Biochemist: A tyrosine on one of the target's helices stands out at this site, touched by both a strand and a helix of our 93-residue minibinder. The target is the EMYY motif lipoprotein from Salinicoccus.

Its sequence is: MTMRKRSVLSGAAVSILLLSGCSNDIESIQQALADTEEKQNSTVAELQQVIELESQLQSAFQTDISEDEDLSSFTDGSAAVFNNIDERKQSVENLESISSELSEQTERFAEIDVQSVSEETVNDVTDTLGSLSGSVDEFAATYEADLEQQASYFESLGQDDTTYETFETGIASINDNREATQSLLVDLDAEIDALQTLKSDLSSQLDAAADD

The starting binder is: MDSDEFIEEMKKEIEKLAGSDSEETKKYKYKLGNAEITVEIYLEENDKGKLELKAKIIINESEDVSPEERKRARRIVKRILRFIFFYHFLKGP

Here is the predicted structure of the unmutated complex.
């Protein structure tokens, strides 16, 4: 005669199966917010790297022209301005990757069954995050084209037929593009600030919901 | 005067003009066989009321200019241009 010790599947098992959806949505939103914060910080870091490298371009250019009597380093790609451009291209590639990750966070928020906090607030975060992803894509695409133009311009300085007029026109074009790019950066900063405000609101609602 | 002496003279004149407070136009010529290099440097007031170094550099070629003369003239111009480029700045953030 063998007795099984598995004798109780009564009300305790049913209580376990009643795991609250409210707890699940709070934890899911908290995790999505944490990951969103990480991607937002990465966005800011890459944009700051671009700005820092831009601030170094003038010094790199002056060094290049001081060290090169016939400007051949611009033709053979050895000039320091090309390393600066390549480093900025790396940040653009990183921003493209981050934009895809931001878009994935947008989908993550959209899939949460929101029960414990304002669905409108979660939707506002989702919408702003999607807008930021699109704005990062727009910046990356625009800036990549500008960098290719800069590389082509600096390469042209090493050609035998370079003129002062070609130089002056190219400098003006680079400076105009920087002004336009600055406008995109201002827009990105405003969207990042808006997202931060919405995340703070949602975080406060989560804290209140967890206290209940 | 040989081309190295002309280039050194242009360096000195560009440096002198770049440090100047007066509006001044200087014109220089160098003949290299059937090619002639004309360098004009001057100061021009910008939007903020500051004087900026400007240049106009032309290679005038007769019909008899050789490919070698053209190449040499372009190299001389490039060597002069670097002194001018030093005084022009890219906008920063």
């Amino acid at each position: 005669m063998t007795m099984r010790k598995r004798s109780v599947l009564s009300g305790a098992a049913v209580s376990i199966l009643l795991l609250s959806g409210c707890s699940n949505d709070i934890e899911s939103i908290q995790q999505a917010l944490a990951d969103t914060e990480e991607k937002q910080n990465s966005t800011v870091a890459e944009l700051q790297q671009v700005i820092e490298l831009e601030s170094q371009l003038q010094s790199a250019f002056q060094t290049d022209i001081s060290e090169d009597e016939d400007l051949s380093s611009f033709t053979d790609g050895s000039a320091a301005v090309f390393n600066n451009i390549d480093e900025r291209k790396q940040s653009v590639e990183n921003l493209e990757s981050i934009s895809s990750e931001l878009s994935e966070q947008t989908e993550r928020f959209a899939e949460i069954d929101v029960q414990s906090v304002s669905e409108e607030t979660v939707n506002d975060v989702t919408d702003t995050l999607g807008s930021l992803s699109g704005s990062v894509d727009e910046f990356a695409a625009t800036y990549e084209a500008d960098l290719e133009q800069q590389a082509s311009y600096f390469e042209s300085l090493g050609q035998d037929d370079t003129t002062y007029e070609t130089f002056e026109t190219g400098i003006a074009s680079i400076n105009d593009n920087r002004e336009a790019t600055q406008s995109l950066l201002v827009d990105l900063d405003a969207e990042i600030d808006a997202l931060q405000t919405l995340k703070s609101d949602l975080s406060s609602q989560l804290d209140a919901a967890a206290d209940d | 005067m040989d081309s190295d002496e002309f280039i050194e003279e242009m360096k000195k004149e560009i440096e002198k003009l770049a440090g100047s407070d007066s509006e001044e136009t200087k014109k220089y010529k160098y003949k290299l066989g059937n090619a002639e290099i004309t360098v004009e440097i001057y100061l021009e007031e910008n939007d903020k009321g500051k004087l900026e170094l400007k240049a106009k550099i032309i290679i005038n070629e007769s019909e008899d200019v050789s490919p070698e003369e053209r190449k040499r003239a372009r190299r001389i111009v490039k060597r002069i241009l670097r002194f001018i480029f030093f005084y022009h700045f890219l906008k920063g953030p």

How do they fit together?

Structural biologist: All the structures and effects here are computed predictions, judged at the interface, rather than measurements. That tyrosine is Tyr164, and it meets binder Ala55 in the third strand and Leu81, Ile84 and His88 in the second helix. The same helix lays Phe85 against target Phe61, Leu71 and Phe167, and brings basic side chains to an acidic target loop, Asp68 to Asp70.

Biochemist: With that as the working design, what does R82Y do in the second helix?

Structural biologist: It is predicted to be deleterious. Binder Arg82 hydrogen-bonds to the backbone of target Ile65, Ser66 and Asp68, where a helix runs into the acidic loop. Tyrosine lacks arginine's charge and spread of hydrogen-bond donors, which probably explains the loss, though this candidate cannot be placed reliably on the target.

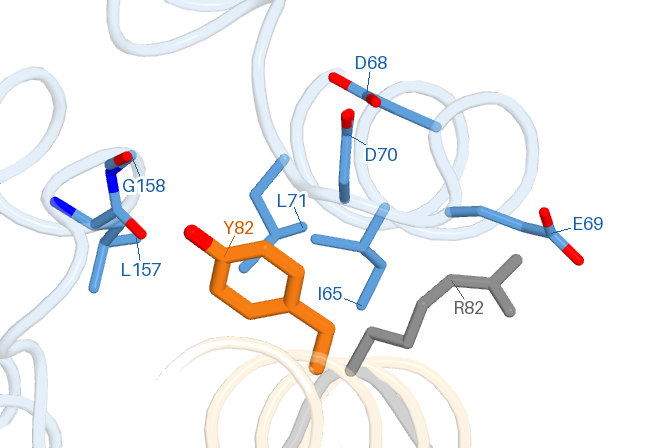
R82Y laid onto the earlier pose, with the old side chain gray, the new one orange and target residues, including Ile65, Asp68 and Glu69, blue. Each close-up shows one of several predicted models, with close polar atoms joined by dashes; the text counts only contacts that most of the models share.

Biochemist: What about K54L, F86S and H88F together?

Structural biologist: Predicted affinity is lower. In the working design, binder Lys54 forms a salt bridge with target Glu168, Phe86 rests on target Gln62 and Ile65, and His88 hydrogen-bonds to Tyr164. The replacements remove a charge, a broad nonpolar surface and a ring's polar atoms. The new arrangement is uncertain, and no single change can be blamed.

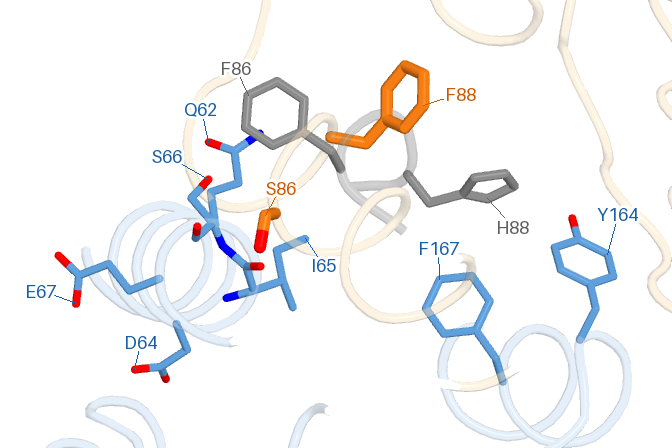
H88F and F86S laid onto the earlier pose, near target Gln62, Ile65, Tyr164 and Phe167.

Biochemist: And H88L alone?

Structural biologist: That candidate is expected to be a much weaker binder. Besides its hydrogen bond, binder His88 lies against the rings of target Tyr164 and Phe167. Leucine's contacts are unresolved, but it is neither flat nor polar, so I infer that hydrophobicity alone is insufficient here.

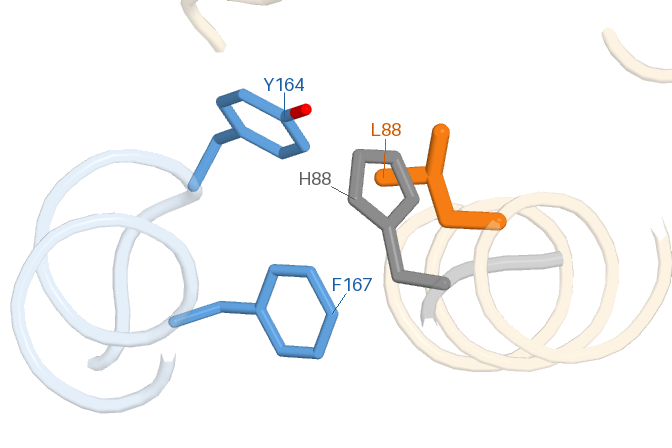
H88L beside target Tyr164 and Phe167.

Biochemist: How does the combination of K54R, K78W and L90Q fare?

Structural biologist: Predicted affinity decreases sharply. Binder Lys78 hydrogen-bonds to the backbone of target Asp70 and Gly158, spanning loops where a bulky tryptophan may fit poorly. Binder Leu90 touches target Leu57, Ile171 and Ile174, nonpolar neighbors less suited to glutamine, while arginine at 54 keeps the charge. No dependable complex emerges, and the effects cannot be separated.

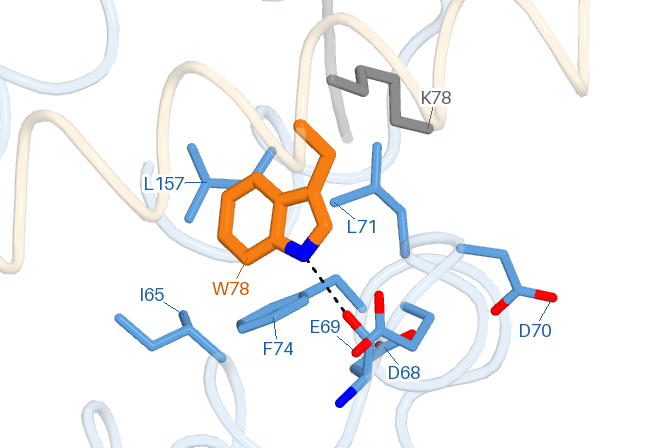
K78W with target residues including Asp70, Leu71, Phe74 and Leu157.

Biochemist: What happens with A55I, in the third strand?

Structural biologist: It is predicted to be strongly deleterious. Binder Ala55 sits directly against target Tyr164. A branched isoleucine may crowd that ring where a methyl group fits, although the candidate's placement is too uncertain to show a clash.

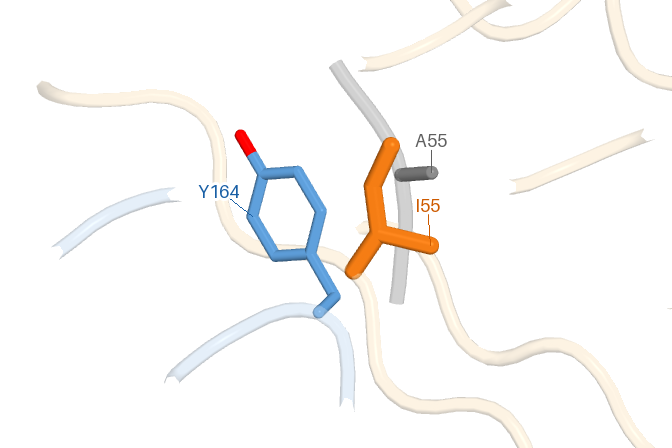
A55I beside target Tyr164.

Biochemist: And next door, K54T?

Structural biologist: Predicted affinity decreases. Threonine is short and uncharged, so it cannot reproduce binder Lys54's salt bridge to target Glu168. There is no trustworthy picture of its contacts, but this lone replacement suggests that the charge pair contributes.

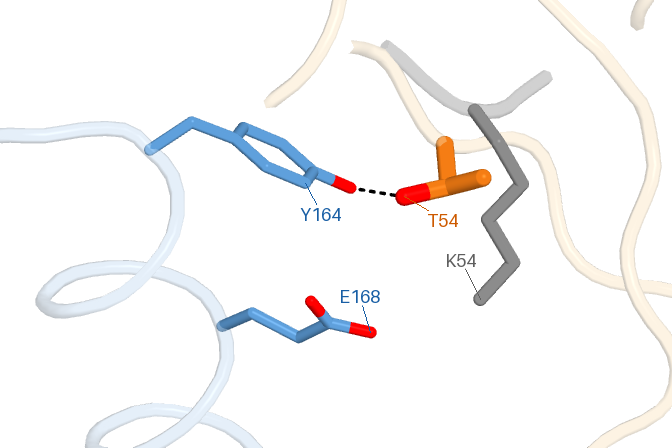
K54T with target Tyr164 and Glu168.

Biochemist: What does F89R do, toward the end of the second helix?

Structural biologist: It is predicted to be neutral, so the working design keeps Phe89. The phenylalanine leans on target Gln58 and Gln62. Arginine retains the Gln58 contact, and binder Leu90 picks up target Phe61, perhaps offsetting what is lost.

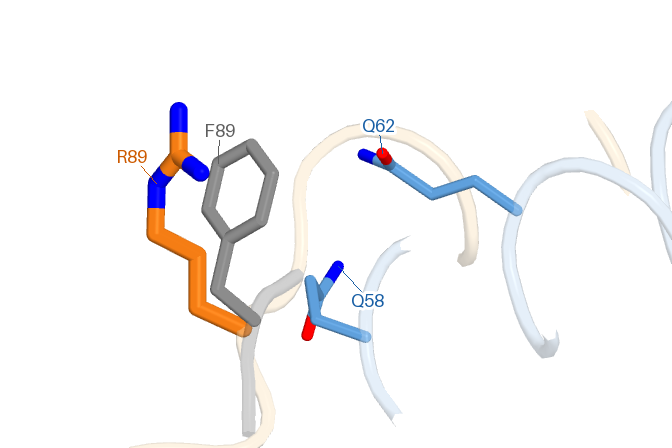
F89R with target Gln58 and Gln62.

Biochemist: Back on the third strand, how about L53Y?

Structural biologist: We expect a weaker binder. Binder Leu53 only grazes target Tyr164, and the candidate has no well-defined position on the target. The contacts do not explain this loss.

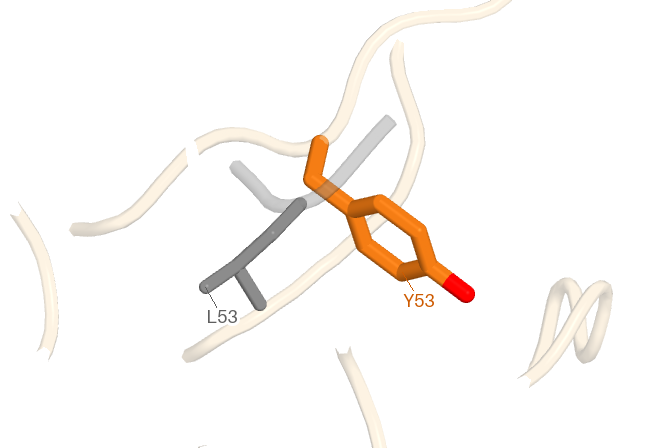
L53Y, with no target residue close enough to draw.

Biochemist: Suppose L53F, R82P and K91G come together?

Structural biologist: Predicted affinity is lower, and the binder sits differently. Its Pro82 meets target Phe61 and Gln62 in place of arginine's backbone hydrogen bonds. Binder Lys91 has backbone hydrogen bonds to target Asn175 and Arg178, whereas neither Gly91 nor Phe53 keeps a consistent contact. Proline and glycine may also destabilize the helix, though their shares are unknown.

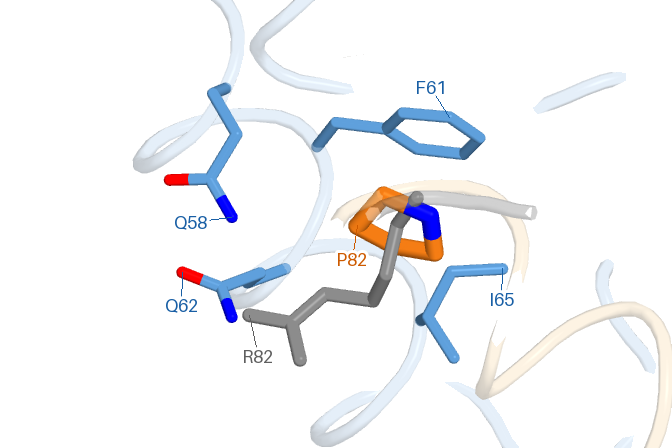
R82P with the old binder laid onto the new pose, near target Gln58, Phe61, Gln62 and Ile65.

Biochemist: What about R82V by itself?

Structural biologist: Predicted affinity is far lower. The candidate's geometry is unsettled, but valine's short, nonpolar side chain cannot donate hydrogen bonds to the target backbone. Together with tyrosine and proline, it suggests that this spot favors arginine's reach, charge and donors.

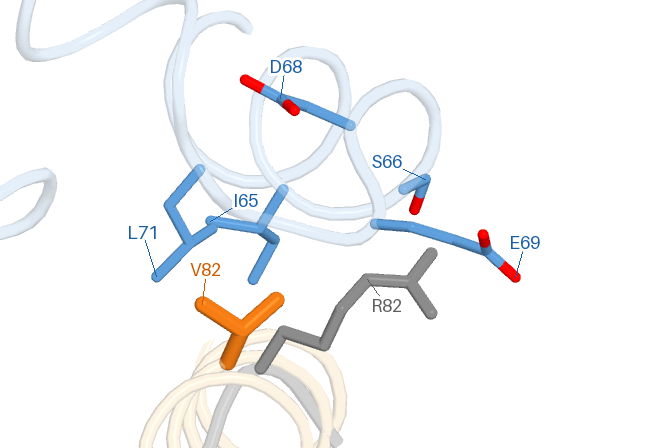
R82V laid onto the earlier pose, near target Ile65, Ser66, Asp68 and Glu69.

Biochemist: And K91R?

Structural biologist: Predicted affinity is essentially unchanged, and Lys91 stays. Either residue touches target Asn175 and hydrogen-bonds through its own backbone to target Asn175 and Arg178. Exchanging one long, basic side chain for another plausibly leaves such bonds undisturbed.

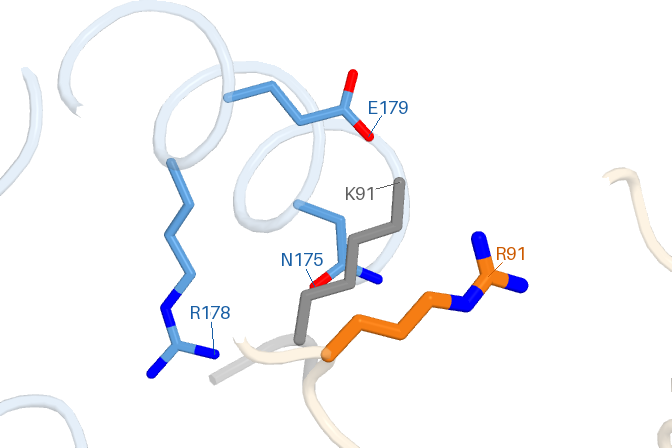
K91R with target Asn175, Arg178 and Glu179.

Biochemist: What comes of S22E, E52V and H88Y?

Structural biologist: This candidate is expected to be a much stronger binder, and it becomes the working design with all three replacements. Binder Tyr88 lies against target Phe167, without histidine's hydrogen bond to Tyr164. Binder Val52 brushes Tyr164, where Glu52 has no lasting contact, and loop position 22 makes none before or after.

Neighboring contacts shift too. The backbone of binder Leu53 now hydrogen-bonds to Tyr164, Lys54 settles against that ring, and Arg75 gains a salt bridge to target Asp70. Meanwhile, binder Lys78 loses its backbone bond to Asp70 and its packing on target Asp160, and Leu90 leaves target Leu57. A larger polar ring at 88 and a strand-favoring valine at 52 may improve the fit, but no replacement is isolated.

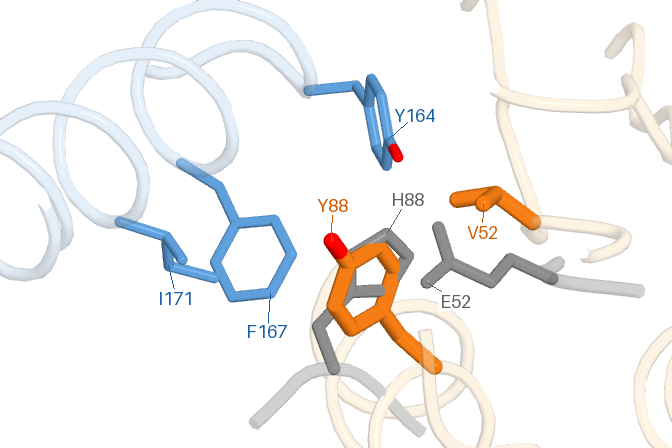
H88Y and E52V with target Tyr164, Phe167 and Ile171.

Biochemist: From that working design, what do K78W, R82N and Y88V do?

Structural biologist: They are predicted to be strongly deleterious, and the binder shifts on the target. Its Lys78 has a hydrogen bond to the Gly158 backbone and a salt bridge to Asp160; Trp78 instead lies against target Ile65, Leu71 and Leu157, bonding to the Leu157 backbone. Binder Asn82 meets target Phe61 rather than the acidic loop, and Val88 meets Asn175 rather than Phe167. The new contacts apparently fail to repay the combined loss of charged and aromatic ones.

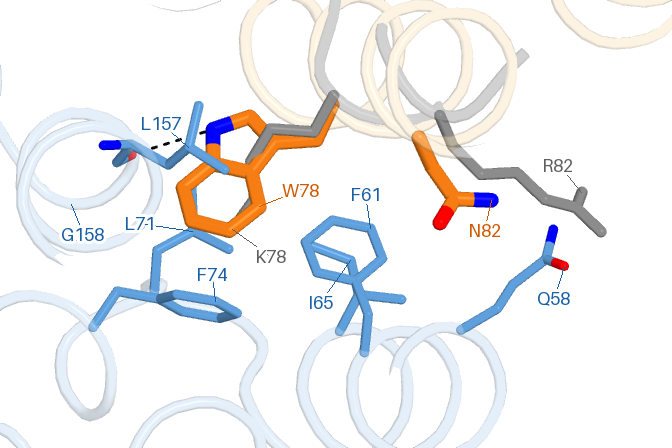
K78W and R82N with the old binder laid onto the new pose, near target Phe61, Ile65, Leu71 and Leu157.

Biochemist: How does F89L compare?

Structural biologist: It is predicted to be neutral and is not carried forward. Binder Phe89 now reaches target Gln58, Phe61, Gln62, Phe167 and Ile171. Leucine keeps Phe61, Gln62 and Phe167 and adds a backbone hydrogen bond to Gln62, while binder Phe85 gains target Ile65 and Phe86 gains target Ser66. As with arginine, small adjustments seem to cover for the missing ring.

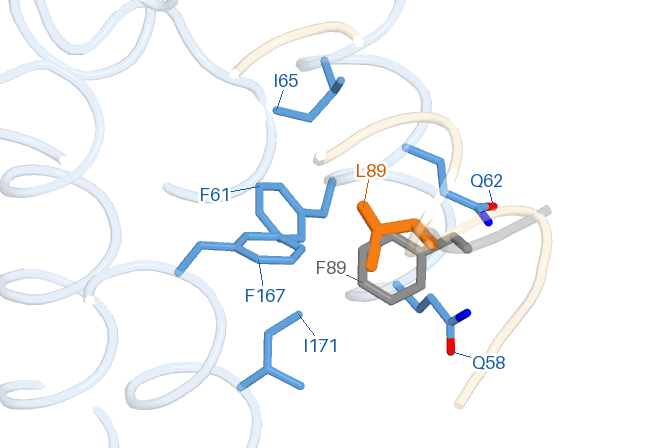
F89L with target residues including Gln58, Phe61, Gln62 and Phe167.

Biochemist: And its neighbor, L90K?

Structural biologist: Predicted affinity increases, and Lys90 joins the working design. In this background, neither leucine nor lysine holds a steady contact with the target, so the interface offers no direct explanation. Lysine may simply suit an exposed helical position better.

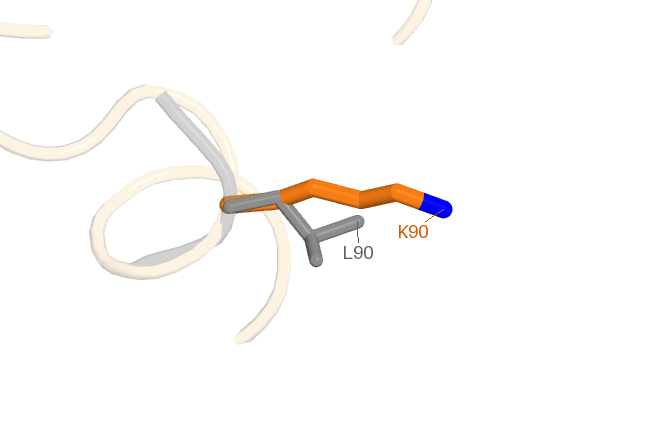
L90K, with no target residue near enough to show.

Biochemist: What about I7V, in the binder's first helix?

Structural biologist: Predicted affinity stays about the same, and Ile7 remains. Neither side chain engages the target, and both are branched and nonpolar, so little seems to change.

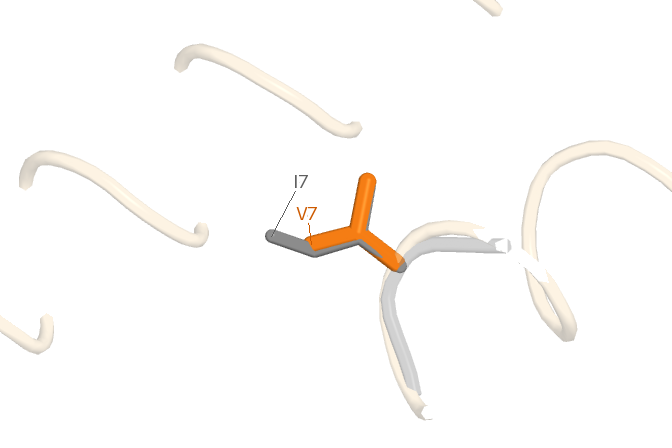
I7V, with no target residue within drawing range.

Biochemist: And I7V combined with S66T and I84V?

Structural biologist: The set is predicted to be neutral and is not adopted. Binder positions 7 and 66, the latter in a loop, make no persistent target contact either way. Binder Val84 rests on Tyr164 as Ile84 does, and Phe85 gains a contact with that ring, possibly compensating for the smaller side chain.

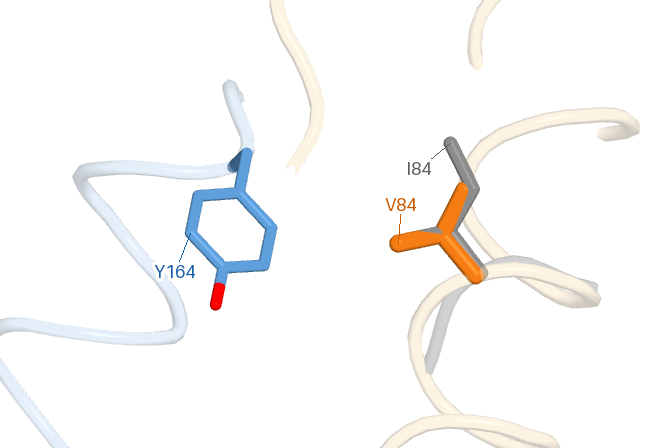
I84V beside target Tyr164.

Biochemist: Which design comes out best overall?

Structural biologist: The one carrying S22E, E52V, H88Y and L90K. Its predicted affinity is far higher than the starting binder's, and its interface is modelled with confidence.

Its sequence is: MDSDEFIEEMKKEIEKLAGSDEEETKKYKYKLGNAEITVEIYLEENDKGKLVLKAKIIINESEDVSPEERKRARRIVKRILRFIFFYYFKKGP

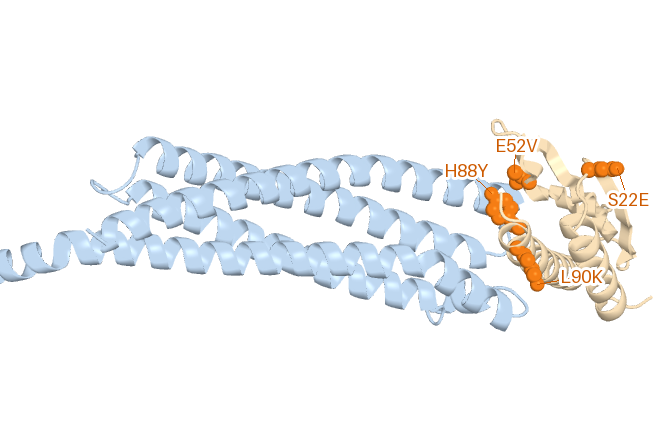
The whole final complex, with the target pale blue, the binder pale orange and the side chains that differ from the start as orange spheres.

Biochemist: So what does this target want from a binder?

Structural biologist: The predictions favor a close fit around target Tyr164: a small Ala55, nonpolar Leu81 and Ile84, and a backbone hydrogen bond from Leu53, with Lys54 reaching target Glu168. Beside these, binder Phe85 covers target Phe61, Leu71, Leu157 and Phe167, and Phe86 covers Ile65. Position 88 appears to prefer an aromatic ring bearing a polar group, although tyrosine's advantage is seen only alongside Glu22 and Val52.

At the acidic loop, they favor long, positive side chains, above all Arg82 with its hydrogen bonds to the target backbone, accompanied by binder Arg75, Lys78 and Arg79. There is more freedom at binder positions 89 and 91, and lysine is preferred to leucine at 90. The predictions argue against replacing Arg82, removing the charge at 54, adding bulk at 55, or putting leucine at 88 or tyrosine at 53.